# A minibinder interface on adenylate cyclase

A tryptophan stands out on the helical face of this adenylate cyclase target, among aliphatic side chains and several glutamates. An 87-residue minibinder meets that face with its second and third helices. All structures here are computed rather than measured, as is every verdict on whether binding rises, falls or holds.

Target sequence: MTEATFMSFVPKAKCAKLRALLEAEPAETFRWRERRTFTGSEFYLTGPSSLVREAHEGIAVWLMRDERF

Starting binder: MSPEERARAEALKERNRNILRELLEYVNSPLLRAWVEAASSARGLAIVFRAVLARIKHDGAEEGEREIRRLAREFKRILREILRIEQ

The two are predicted to dock like this:
């Protein structure tokens, strides 16, 4: 099983929600850590490459969620 | 694209979100559930679909394999129609 690490930068306004979702995710799927910065956080996901690659892309979808503008 | 075509494409996207919700009954993932609700474009739906299938495969859920394949085929068929309408 090949492991990989992907980093997603998440703006400050969305960090708490993503953190809560990741904390609720079953731990056996992948590991994660957060490095907080002034404007947001870098979320590092490590685990099976197929899962973390898809998770990285899913975070991008979630960050670009179409707001009803 | 006509207003009628736009409305049909949006209805098909909602049908595909429902398929993803059904697929998610085979896994425990608050994260993936949140992503399904965030997916609003054909590309976003395709990304979430791949993530859901990757997770189902990783978990090794052998019960429901026929239903999972049926749902996946239906999702792909609907996604192709969405892309046809939006091109």
């Amino acid at each position: 099983m090949t492991e990989a690490t992907f980093m997603s930068f998440v703006p400050k306004a969305k960090c708490a929600k993503l953190r809560a979702l990741l904390e609720a995710e079953p731990a056996e799927t992948f590991r994660w850590r957060e490095r907080r910065t002034f404007t947001g956080s870098e979320f590092y996901l490590t685990g099976p490459s197929s899962l973390v690659r898809e998770a990285h892309e899913g975070i991008a979808v979630w960050l670009m969620r179409d707001e009803r503008f | 694209m006509s207003p009628e075509e736009r409305a049909r494409a949006e209805a098909l996207k909602e049908r595909n979100r429902n398929i993803l919700r059904e697929l998610l009954e085979y896994v425990n993932s608050p994260l993936l559930r949140a992503w399904v609700e965030a997916a609003s474009s054909a590309r976003g739906l395709a990304i979430v679909f791949r993530a859901v299938l990757a997770r189902i495969k990783h978990d090794g859920a052998e019960e429901g394999e026929r239903e999972i394949r049926r749902l996946a085929r239906e999702f792909k068929r609907i996604l192709r129609e969405i892309l046809r309408i939006e091109q």

In the starting model, binder Trp35 lies against that tryptophan, Trp62, and binder Leu31 rests on target Leu21 and Leu22. Binder Arg50 and Arg55 pair with target glutamates. Each variant is made from the working design, the best binder so far.

## The acidic patch and the binder's second helix

Applied to this binder, lysine in place of Arg50 is predicted to be roughly neutral for binding. Arginine forms salt bridges with target Glu54 and Glu57, while lysine only grazes them. Keeping a positive charge nearby may be enough, or the bridges may contribute little. Arg50 stays.

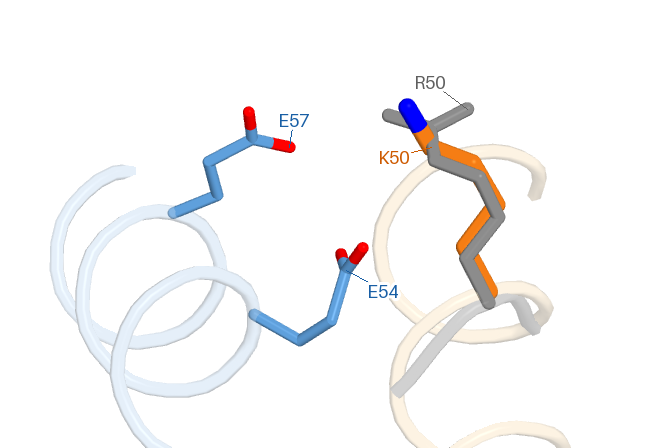
Lysine in place of binder Arg50 near target Glu54 and Glu57, with the old side chain gray, the new one orange and target residues blue. Only one of the repeated predictions is pictured each time, with dashes for its possible hydrogen bonds; some don't hold up in repeat predictions, and the text doesn't count them.

The variant with valine in place of Pro30 and lysine in place of Trp35 is expected to bind far less strongly. Proline touches target Ala24, and tryptophan covers target Ala55, Gly58, Ile59 and Trp62; the variant cannot be placed reliably. A charge on that nonpolar surface is a plausible cause, though the two effects cannot be separated. Neither substitution is kept.

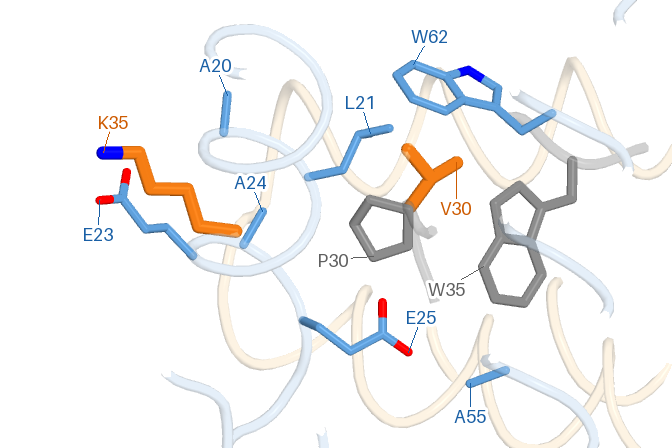
Lysine in place of Trp35 and valine in place of Pro30, overlaid on the earlier pose near target Ala24, Ala55 and Trp62.

Aspartate in place of Ala34, together with serine in place of Glu65, appears beneficial to predicted binding. Aspartate preserves alanine's contact with target Leu21 and adds a salt bridge to target Lys17, while position 65 makes no lasting target contact either way. The bridge may explain the gain, which comes despite binder Ala38 losing contact with target Trp62 and binder Ala51 with target Glu54. Both substitutions enter the working design.

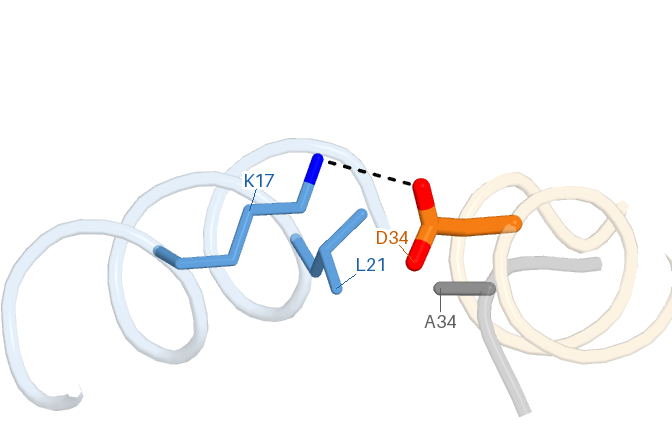
Aspartate in place of Ala34, beside target Lys17 and Leu21.

The binder bearing valine in place of Ala9 and alanine in place of Asp34 is expected to stick far worse than the working design. Position 9 stays off the interface. Alanine at 34 still meets target Leu21 but cannot pair with Lys17, and binder Leu31 loses its packing against target Glu25. This again points to Asp34, although valine could affect the binder's fold. Both substitutions are dropped.

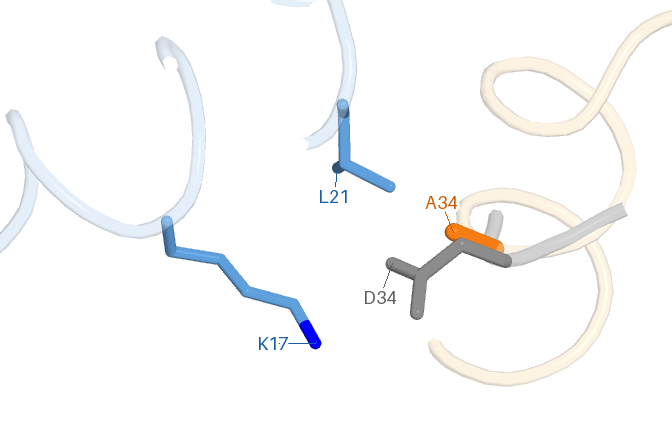
Alanine in place of Asp34, beside target Lys17 and Leu21.

## The binder's loops

Glycine in place of Ser40, with arginine in place of Glu62, is predicted to leave binding about the same. Binder position 40 keeps its hydrogen bond to target Phe69, which joins the two backbones and needs no side chain. Binder position 62 has no stable target contact with either charge. The working design is unchanged.

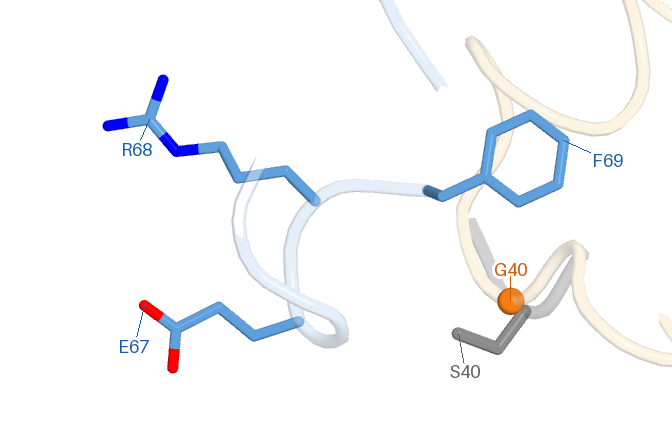
Glycine in place of Ser40, near target Glu67, Arg68 and Phe69.

The variant with methionine in place of Asn28 and arginine in place of Ala39 is predicted to bind less strongly. Methionine rests on target Pro26 just as asparagine does. Arginine gives up alanine's packing against target Phe69 and merely brushes Val61, Trp62, Arg65 and Arg68, suggesting that a long side chain fits poorly here. The pair is set aside.

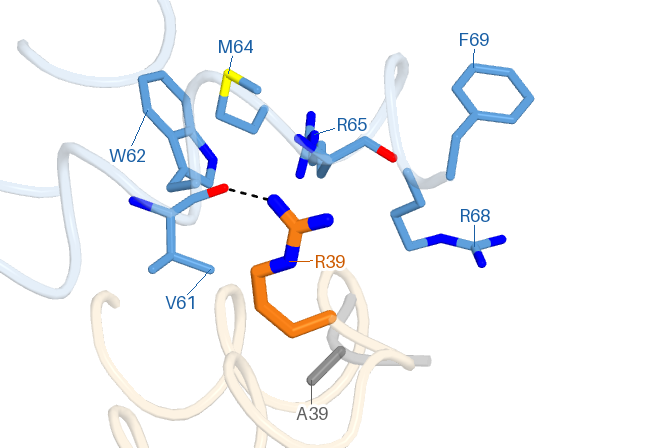
Arginine in place of Ala39, near target Val61, Trp62, Arg65, Arg68 and Phe69.

Isoleucine in place of Ser41 appears highly detrimental to modelled binding. Serine hydrogen-bonds to the backbone of target Arg68, and its own backbone bonds to that of target Phe69. With isoleucine, no dependable complex emerges. Exchanging a small hydroxyl-bearing side chain for a branched hydrocarbon may undo this hold on the target's tail. Ser41 remains.

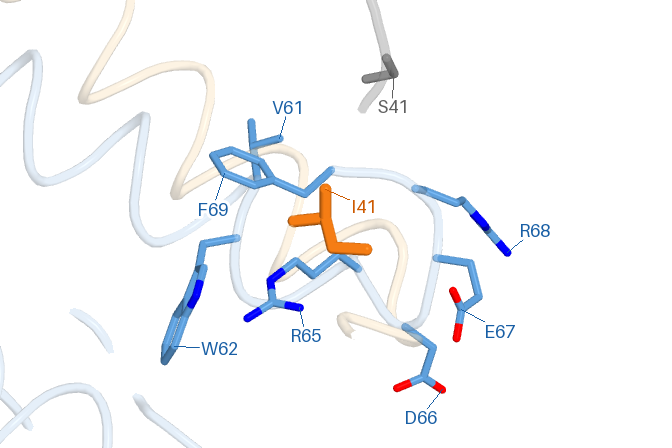
Isoleucine in place of Ser41, overlaid on the earlier pose near target Arg68 and Phe69.

## The leucine patch and the binder's third helix

With lysine in place of Leu31, the binder is expected to hold the target far more weakly than the working design. Leucine packs against target Leu21 and Glu25, with a backbone hydrogen bond to the latter. The variant has no trustworthy bound arrangement, perhaps because burying a charge costs more than the nearby glutamate can repay. Leucine is retained.

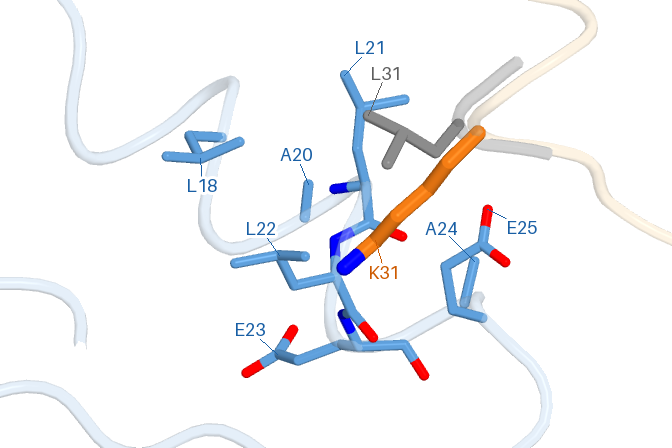
Lysine in place of Leu31, overlaid on the earlier pose near target Leu21, Leu22 and Glu25.

Applied together, histidine in place of Leu31 and valine in place of His58 are predicted to be very detrimental. They alter both the leucine contact and binder His58's packing against target Pro48 and Leu51, and the docking becomes uncertain. Added polarity at 31, shorter reach at 58, or both could be responsible. Neither is carried forward.

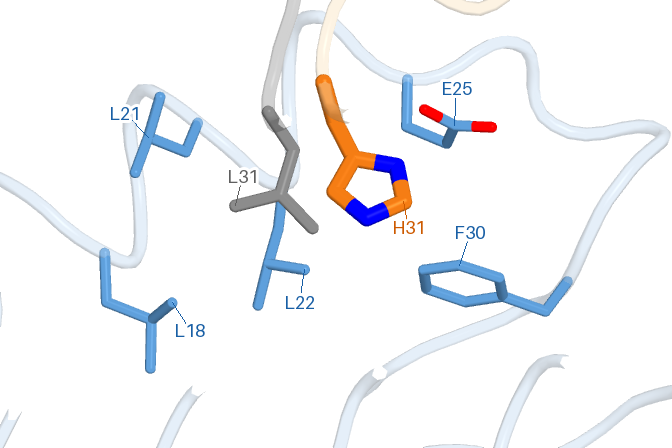
Histidine in place of Leu31, near target Leu18, Leu21, Leu22 and Glu25.

The variant with isoleucine in place of Ala54 is expected to bind less strongly. Alanine only skims target Ser50, Leu51 and Glu54, whereas isoleucine packs against Ser50 and Glu54. The added contact does not explain the loss, and Ala54 stays.

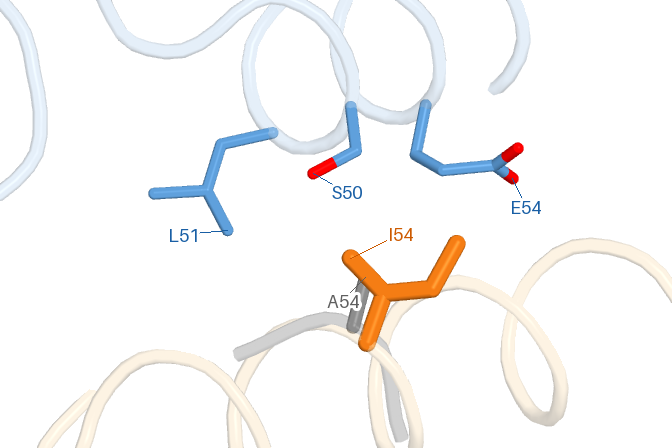
Isoleucine in place of binder Ala54, facing target Ser50, Leu51 and Glu54.

Phenylalanine in place of Leu31 appears severely detrimental to computed binding. Leucine's fit against target Leu21 and Glu25 gives way to a complex that cannot be modelled with confidence. Since variants with charged, polar and now nonpolar replacements all fare badly, leucine's size and shape probably matter along with its hydrophobicity. The working design keeps it.

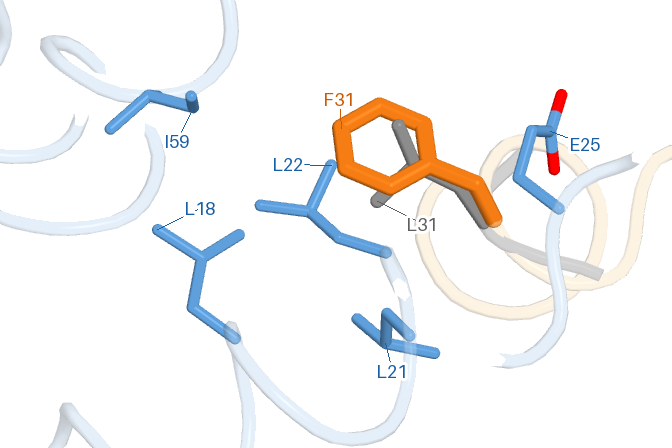
Phenylalanine in place of Leu31, near target Leu21, Leu22, Glu25 and Ile59.

The binder bearing lysine in place of Ile47 is predicted to stick much worse than the working design. Both side chains contact target Val61, and lysine adds a salt bridge to target Glu57. The contacts alone do not account for this; an exposed ion pair may be a poor trade for branched nonpolar bulk. Ile47 remains.

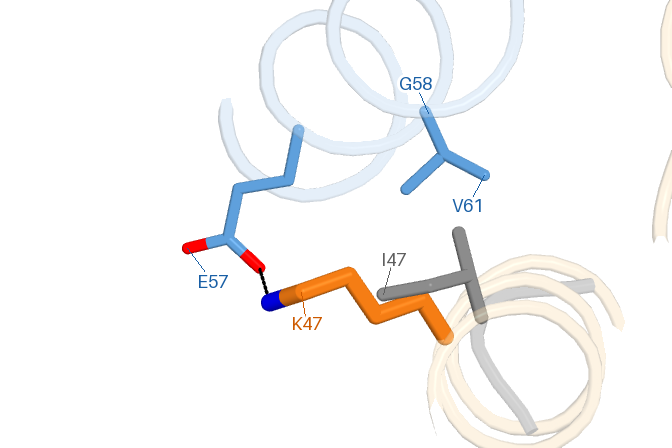
Lysine in place of Ile47, beside target Glu57, Gly58 and Val61.

Glutamine in place of Arg43, combined with asparagine in place of Ala54, is predicted to weaken binding greatly. Glutamine loses arginine's faint contact with target Val61 and Met64, while asparagine, like alanine, hardly reaches target Ser50, Leu51 and Glu54. Such small changes leave the large drop unexplained. Neither substitution is adopted.

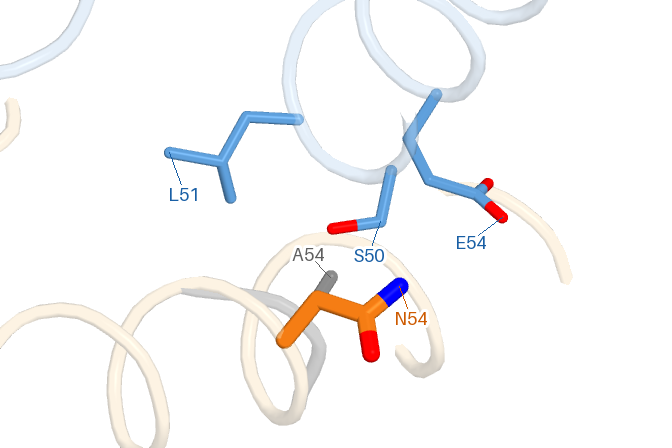
Asparagine in place of binder Ala54, facing target Ser50, Leu51 and Glu54.

## Around target Trp62 and Glu54

The variant with glutamine in place of Ala39 is predicted to bind less strongly. Alanine's packing against target Phe69 gives way to glancing contacts with Val61 and Trp62, and binder Pro30 loses contact with target Glu25. As with arginine, the extra length seems unhelpful, and alanine stays.

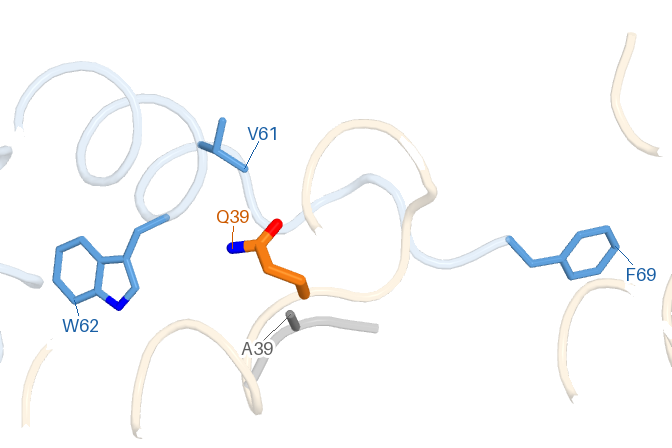
Glutamine in place of Ala39, near target Val61, Trp62 and Phe69.

Phenylalanine in place of Trp35 appears highly beneficial to predicted binding. The smaller ring still covers target Gly58, Ile59 and Trp62, though no longer Phe69. Target Trp62 gains a hydrogen bond and packing from binder Asp34, plus packing from binder Ala38, so phenylalanine may let the helix settle closer there. Binder Asn28 and Pro30 lose their respective contacts with target Pro26 and Glu25. The substitution joins the working design.

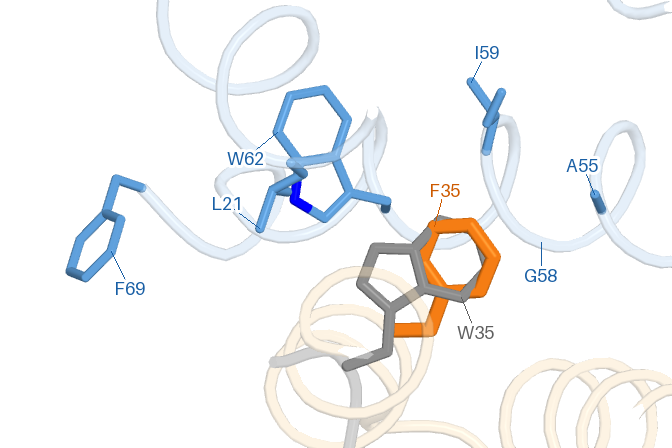
Phenylalanine in place of Trp35, near target Gly58, Ile59, Trp62 and Phe69.

The binder bearing arginine in place of Ala51 is expected to stick far worse than this working design. Alanine sits against target Glu54, and with arginine no convincing placement is found. Although the charges are complementary, there is probably too little room between the helices. Ala51 is kept.

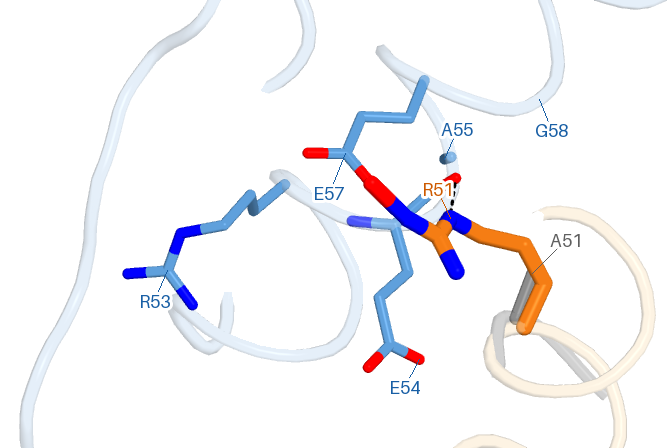
Arginine in place of Ala51, near target Glu54, Ala55, Glu57 and Gly58.

## The whole interface

The best design overall carries aspartate in place of Ala34, phenylalanine in place of Trp35 and serine in place of Glu65. It is predicted to bind far better than the starting binder, with a confidently modelled interface.

Final binder: MSPEERARAEALKERNRNILRELLEYVNSPLLRDFVEAASSARGLAIVFRAVLARIKHDGAEEGSREIRRLAREFKRILREILRIEQ

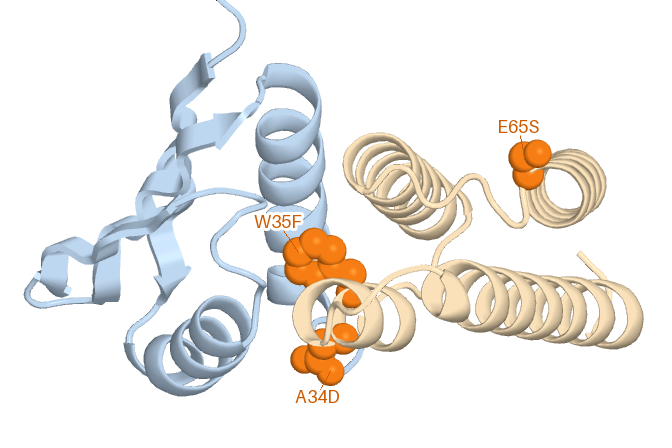
The final complex, with the target pale blue, the binder pale orange and side chains that differ from the start as orange spheres.

The predictions favor a closely fitted nonpolar core: leucine at binder position 31 against target Leu21, phenylalanine at 35 over target Gly58, Ile59 and Trp62, and isoleucine at 47 on target Val61. They also lean toward aspartate at 34, although it is never changed alone. In the final model it hydrogen-bonds to target Trp62, and its salt bridge is to Arg65 rather than Lys17.

Around that core, the models favor serine at binder position 41 for the target's tail, and alanine at 39, 51 and 54. Binder Arg55 pairs with target Glu25, and binder Arg50 with target Glu54 and Glu57, where lysine serves about equally well. The predictions argue against charge in the core, rings at 31 and larger side chains at those three alanines, even where a new contact or salt bridge looks within reach.